The target is a bacterial transposase-like protein.

Target sequence: MYQTAYHVVWCPKYRRRILTGDVAQTLGSLLAEICAERGYAVLTKEIQPDHIHLFLSFPPSESIANVVRVLKGATARKLFVAHPELKQTLWDGHLWSPSYYVGTAGNVSAEIIRKYIERTEHIKGRR

Starting minibinder: DDDEFLFRIGLRIFRRVLEILRDAGASEAQLRQARDLWRRDAIDQGHDPARVAAVFNDFMAEQ

Predicted complex (target, then binder):
């Protein structure tokens, strides 16, 4: 188990409230797929209409800045393909704001990580 | 703007982190470390240090 974990939050360009319904479901699936492929552990995932919050851990060889860049880039590309109607409100081709929030969990024990998961409602991957 | 919006969400998450740490029996040193990391992360991300300090102080006064 990885000991270093991060809280990451970002939002759509212009804070558009687009992360709803089928778009949110597709985003959740894409995040799970990309993270599994890259070896990132998604400890919790919250998708709201105007932002996403991930609690992530990943190998120490990765930087949080690179992980965020990978996730934003891949999800933006794949979301525009799956939901081309998003281009009508985001016509300049930018799904995500360039901003993000990061909170370093620091030296978090496995027990503290488990307590965070238990307290936070989790959405189990269901495809 | 987006930076302020994300900052407020991040602060809510940090309050949850502190609650979880307390429930797990974290020492005062561990809680201080968590607060210091939060403040450092906020400054490193380019938030105004005076704004960060004021919000941080208000948050701690609520406890």
């Amino acid at each position: 188990m990885y000991q270093t974990a991060y809280h990451v939050v970002w939002c759509p360009k212009y804070r558009r409230r687009i992360l709803t319904g089928d778009v949110a479901q597709t985003l959740g699936s894409l995040l799970a797929e990309i993270c599994a492929e890259r070896g990132y552990a998604v400890l919790t995932k919250e998708i709201q209409p105007d932002h996403i919050h991930l609690f992530l851990s990943f190998p120490p060889s990765e930087s949080i800045a690179n992980v965020v860049r990978v996730l934003k880039g891949a999800t933006a590309r794949k979301l525009f393909v799956a939901h081309p109607e998003l281009k009508q409100t985001l016509w300049d081709g930018h799904l995500w704001s360039p901003s993000y929030y990061v909170g370093t969990a620091g030296n978090v024990s496995a027990e503290i990580i488990r307590k965070y998961i238990e307290r936070t409602e989790h959405i189990k991957g269901r495809r | 703007d987006d930076d302020e919006f994300l900052f407020r969400i991040g602060l809510r998450i940090f309050r949850r982190v502190l609650e979880i740490l307390r429930d797990a029996g974290a020492s005062e040193a561990q809680l201080r470390q968590a607060r210091d990391l939060w403040r450092r992360d906020a400054i490193d991300q380019g938030h105004d240090p005076a704004r960060v300090a004021a919000v941080f102080n208000d948050f701690m006064a609520e406890q």

Every structure and binding effect described here is predicted by computation rather than measured.

## Round 1

Q: Binder loop residue H47 has no lasting contact with the target. What does H47->F do?

A: It is predicted to be tolerated, without a gain, so the starting design remains the incumbent. The new ring meets target Y101, a contact that apparently adds little alone.

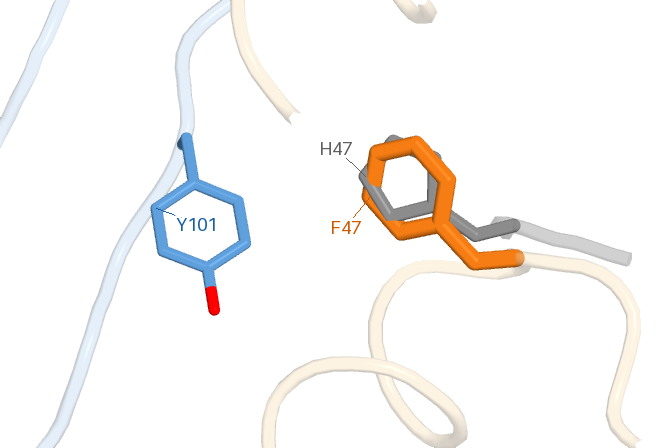
H47->F beside target Y101, with the old side chain gray, the new one orange and target residues blue. The close-ups each come from a single predicted structure, whose polar contacts are dashed; the text follows the consensus of the predictions, so the two can differ.

## Round 2

Q: L6, in binder helix 1, nestles among target V9, W10, C11, S99 and Y100. How does L6->H fare?

A: It scores below the incumbent. Histidine hydrogen-bonds to S99 and reaches target Y101 but leaves W10 and C11. This largely nonpolar patch probably prefers leucine.

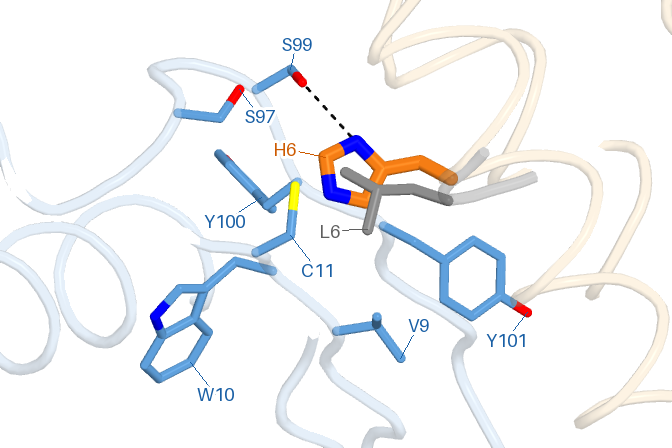
L6->H among target V9, W10, C11, S99 and Y100.

## Round 3

Q: D2, in binder helix 1, touches target C11, hydrogen-bonds to S97 and forms a salt bridge with R15. What about D2->L?

A: The mutation is expected to hurt. Leucine keeps only C11, and the lost polar bonds are the likely cost.

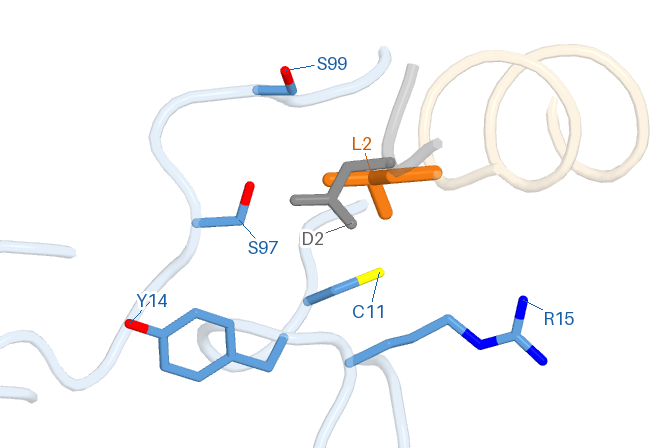
D2->L near target C11, R15 and S97.

## Round 4

Q: Binder I13, in helix 1, rests against target H7 and H53. In helix 2, Q33 has no regular partner and D41 hydrogen-bonds to target T104. What follows from I13->T/Q33->N/D41->H?

A: This is a far poorer predicted binder. T13 trades H53 for target Y116, N33 stays free, and H41 abandons T104 for target V102. Lost hydrogen bonds and reduced nonpolar surface could both contribute.

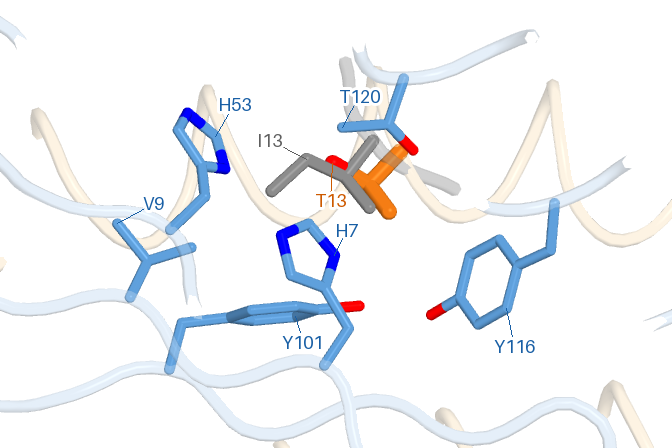
I13->T with target H7, H53 and Y116.

## Round 5

Q: Along binder helix 1, I9 touches target V9 and H51, I13 target H7 and H53, and A24 target K115. Does I9->Y/I13->L/A24->V help or hurt?

A: It is predicted to be damaging. All three keep their partners, and L13 and V24 add more. However, binder D2 loses its salt bridge and F5 leaves target C11 and D50, suggesting that the new shapes displace the start of the helix.

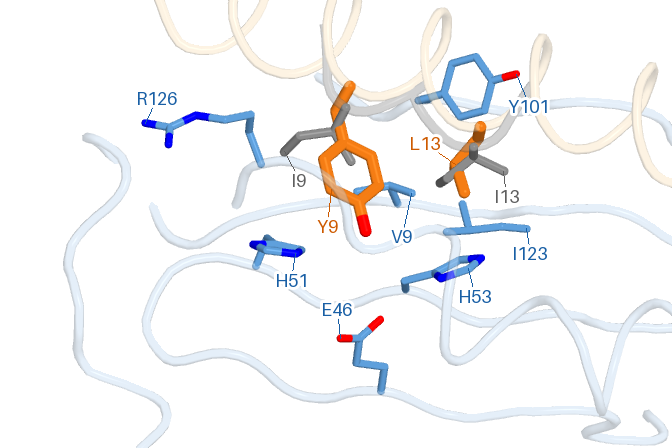
I9->Y/I13->L with target V9, H51, H53 and Y101.

## Round 6

Q: Binder D2 bonds to target R15 and S97 and touches C11. What happens with D2->W?

A: The design scores far below the incumbent. Tryptophan only grazes R15 and S97. As with leucine, hydrophobic bulk seems no substitute for a small, charged group.

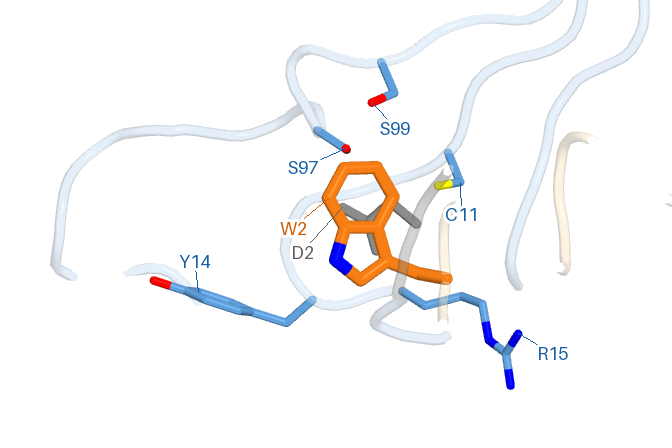
D2->W near target C11, R15 and S97.

## Round 7

Q: Binder L6 occupies the patch around target W10, while I9 meets target V9 and H51. How does L6->Y/I9->F compare?

A: It is expected to hurt badly. Both rings retain the old contacts; Y6 adds hydrogen bonds to target S99, and F9 reaches target H53. Yet binder D2 loses its salt bridge, perhaps because the rings crowd the helix out of position.

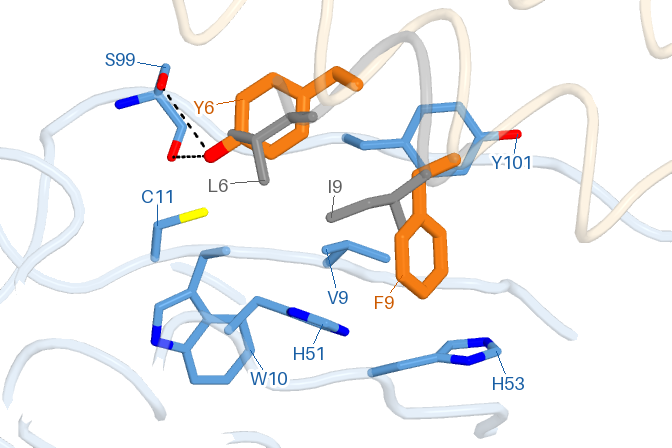
L6->Y/I9->F against target V9, W10, H51, H53 and S99.

## Round 8

Q: Binder G10, in helix 1, skims target Y101, while A34 in helix 2 and loop residue H47 lack stable partners. What does G10->A/A34->Q/H47->F bring?

A: It scores above the incumbent and replaces it. Binder A10, F47 and F7 now gather around Y101, and Q34 hydrogen-bonds to the backbone of target T104. Alanine may also steady the helix. F47 alone makes no difference in round 1, but the credit here cannot be divided.

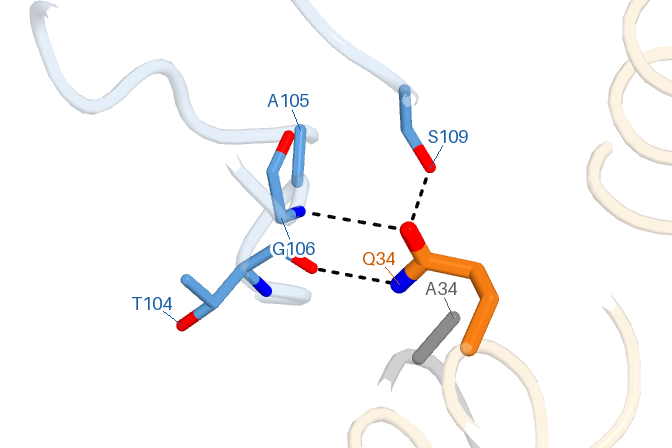
A34->Q near target T104 and S109.

## Round 9

Q: A53, in binder helix 3, makes no persistent target contact. Does A53->D matter?

A: It is predicted to be advantageous and is carried forward. D53 does not engage the target either. Elsewhere binder F5 gains target D50 and other contacts shift, but none clearly explains the gain.

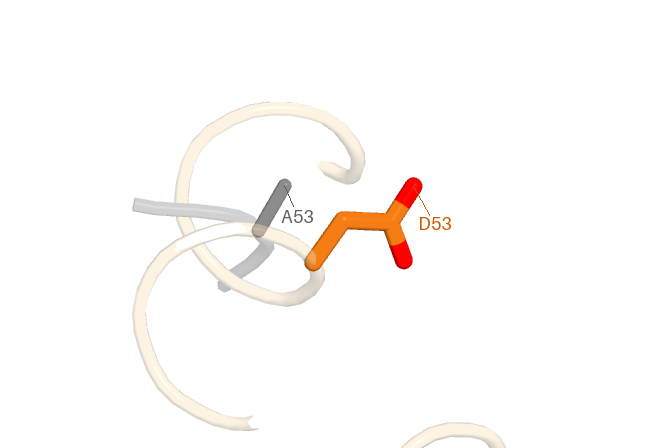
A53->D, with the old binder laid onto the new pose and no target residue close enough to draw.

## Round 10

Q: F7, in binder helix 1, leans on target Y101. What is the effect of F7->I?

A: The result is a poorer predicted binder. Isoleucine loses Y101, suggesting that phenylalanine's reach and broad nonpolar face matter here.

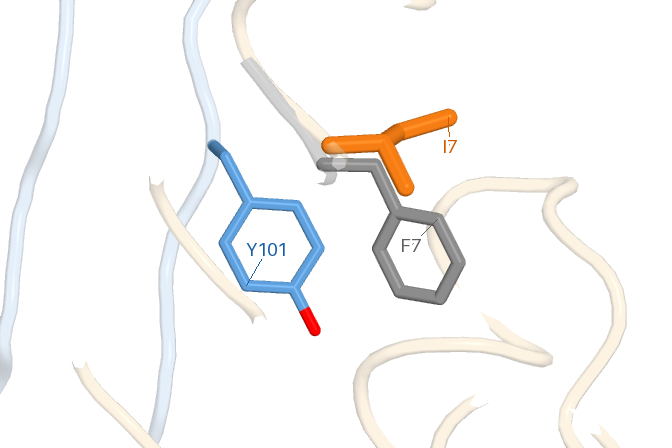
F7->I beside target Y101.

## Round 11

Q: V17, in binder helix 1, touches target I113. How does V17->R fare?

A: It scores level with the incumbent and is not kept. Arginine contacts target A105 instead, its flexibility perhaps letting the charge stay exposed.

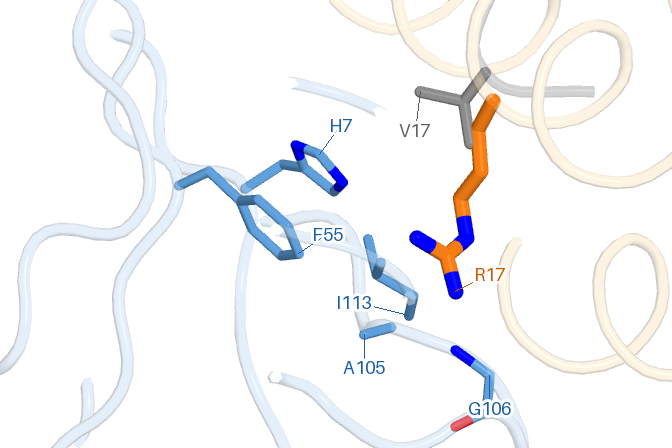
V17->R near target A105 and I113.

## Round 12

Q: Binder F7 contacts target Y101, and binder I9 contacts target V9 and H51. What comes of F7->H/I9->T?

A: The pair is expected to hurt. Both positions keep their partners, but smaller, more polar side chains probably cover them less well.

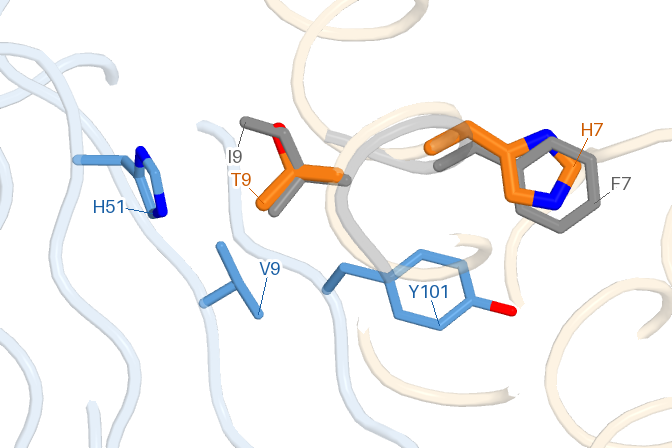
F7->H/I9->T with target V9, H51 and Y101.

## Round 13

Q: Binder Q34 now hydrogen-bonds to target S109 and the T104 backbone. What does Q34->V change?

A: It is predicted to be tolerated, and the incumbent stays. Valine loses both bonds, so they may be worth little, as is common where water competes.

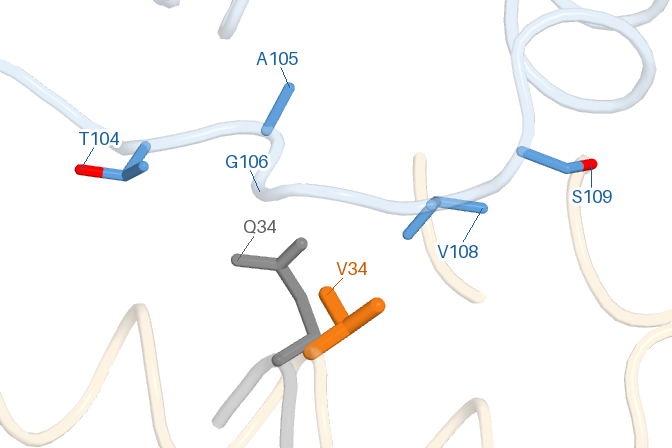
Q34->V near target T104 and S109.

## Round 14

Q: Neither R22 in binder helix 1 nor I43 in helix 2 has a consistent target partner. What about R22->L/I43->A?

A: This better predicted binder becomes the incumbent. Neither new residue engages the target, so direct contacts offer no explanation. The helices may settle differently: binder I13 and W38 replace F14 against target H7, and binder I20 gains target I113.

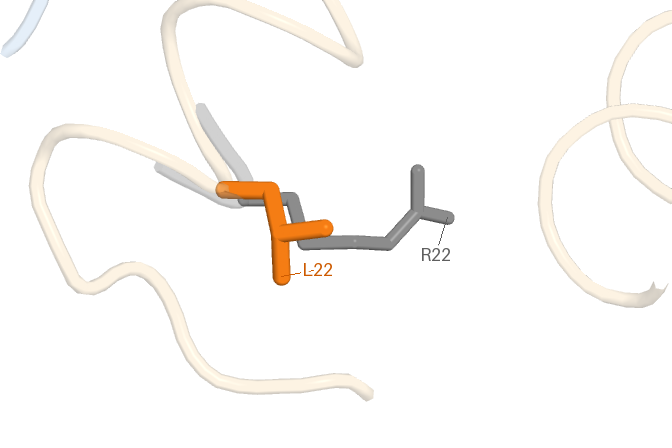
R22->L, with no target residue near enough to draw.

## Round 15

Q: D1, at the binder's tip, brushes target R15. Binder D41 lies against target G103 and hydrogen-bonds to the backbone and side chain of T104. How does D1->Q/D41->I do?

A: It is predicted to be severely damaging. Q1 still brushes R15, while I41 stays in place without hydrogen bonds. Their loss is the likelier cause, echoing round 4, though neither round changes D41 alone.

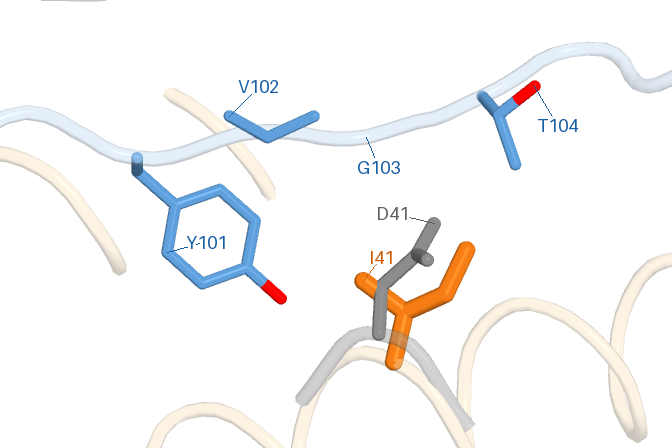
D41->I beside target G103 and T104.

## Round 16

Q: In binder helix 1, D3 hydrogen-bonds to target S99 and R16 forms a salt bridge with target E46. Q45, in helix 2, touches target Y101 and bonds to the V102 backbone. What does D3->N/R16->K/Q45->M do?

A: It scores below the incumbent. N3 preserves its bond, but K16 loses E46 despite its charge, and M45 retains only Y101. Either lost polar link could be responsible.

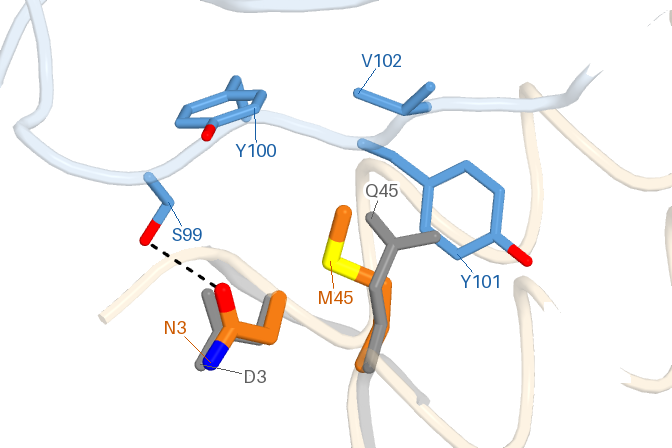
D3->N/Q45->M with target S99, Y101 and V102.

## Round 17

Q: In binder helix 1, I20 meets target I113 and Y116, and L21 meets target S109, I112 and I113. Binder Q45 bonds to target V102. Where does I20->Y/L21->Y/Q45->T land?

A: It gives a poorer predicted binder. Both tyrosines leave I113 for other parts of the target helix, and T45 loses V102. The rings may be too large, or threonine too short.

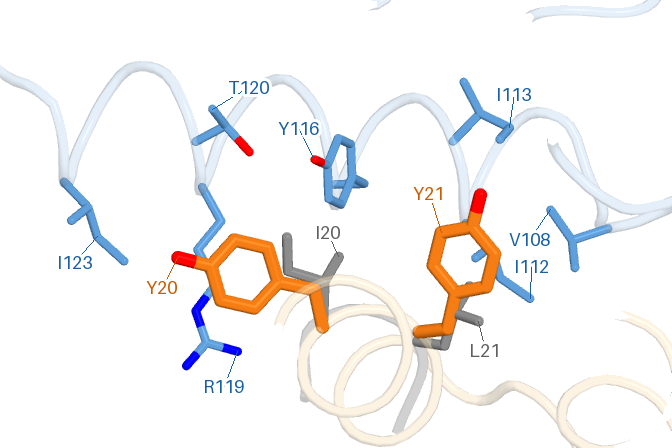
I20->Y/L21->Y along target V108, I112, I113, Y116 and R119.

## Round 18

Q: Binder Q34 still bonds to target T104 and S109. What happens with Q34->G?

A: The mutation is expected to be neutral and is not adopted. Both bonds vanish with no other contact changing, reinforcing the suggestion from valine that they are dispensable.

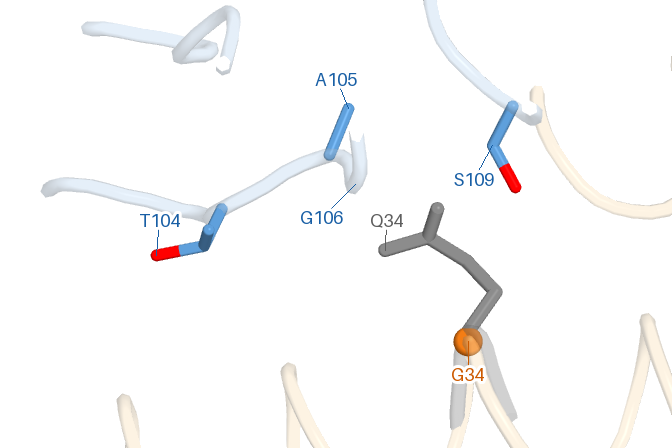
Q34->G near target T104 and S109.

## Round 19

Q: Binder L6 sits among target V9, W10, C11, S99 and Y100, and binder F7 against target Y101. What results from L6->R/F7->T?

A: The pair scores far below the incumbent. R6 bonds to the Y100 backbone but leaves V9, W10 and C11, while T7 loses Y101. A hydrogen bond apparently cannot repay so much lost nonpolar contact.

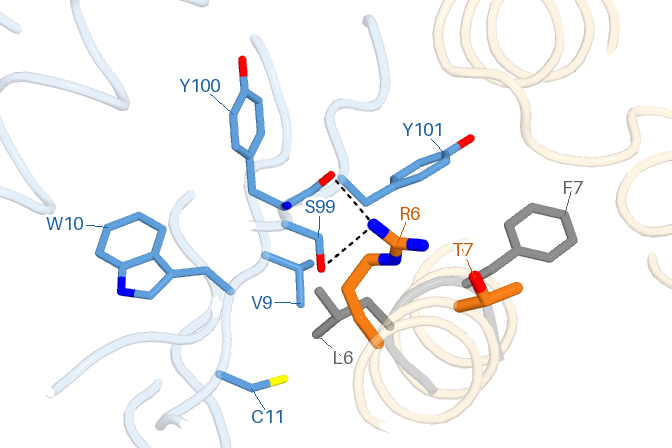
L6->R/F7->T with target V9, W10, C11, Y100 and Y101.

## What the predictions favor

The best design carries G10->A/R22->L/A34->Q/I43->A/H47->F/A53->D, from rounds 8, 9 and 14. It scores far above the start, with a confidently predicted interface.

Final sequence: DDDEFLFRIALRIFRRVLEILLDAGASEAQLRQQRDLWRRDAADQGFDPARVDAVFNDFMAEQ

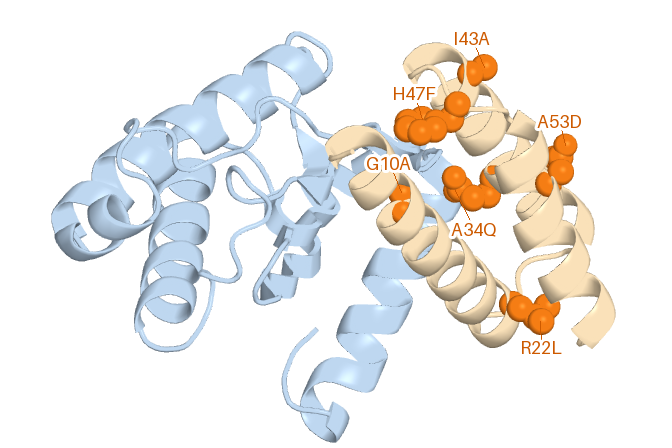
The final complex, with the target pale blue, the binder pale orange and side chains that differ from the start as orange spheres.

The predictions favor medium-sized hydrophobic side chains along binder helix 1: L6, I9 and I13 against the target's strands, and I20 and L21 against its helix. Binder F7, A10 and F47 surround target Y101, with phenylalanine preferred at position 7.

Around this core they favor specific polar pairs: binder D2 with target R15 and S97, and probably D41 with target T104, R16 with target E46, and Q45 with the target V102 backbone. Single mutations support D2, L6 and F7, whereas the other preferences are inferred from combinations.

Binder positions 17 and 34 tolerate the substitutions tried, and positions outside the interface can bring gains. The predictions argue against making the core polar, crowding it with larger rings, or replacing the acidic anchors with hydrophobic residues, even when new contacts appear.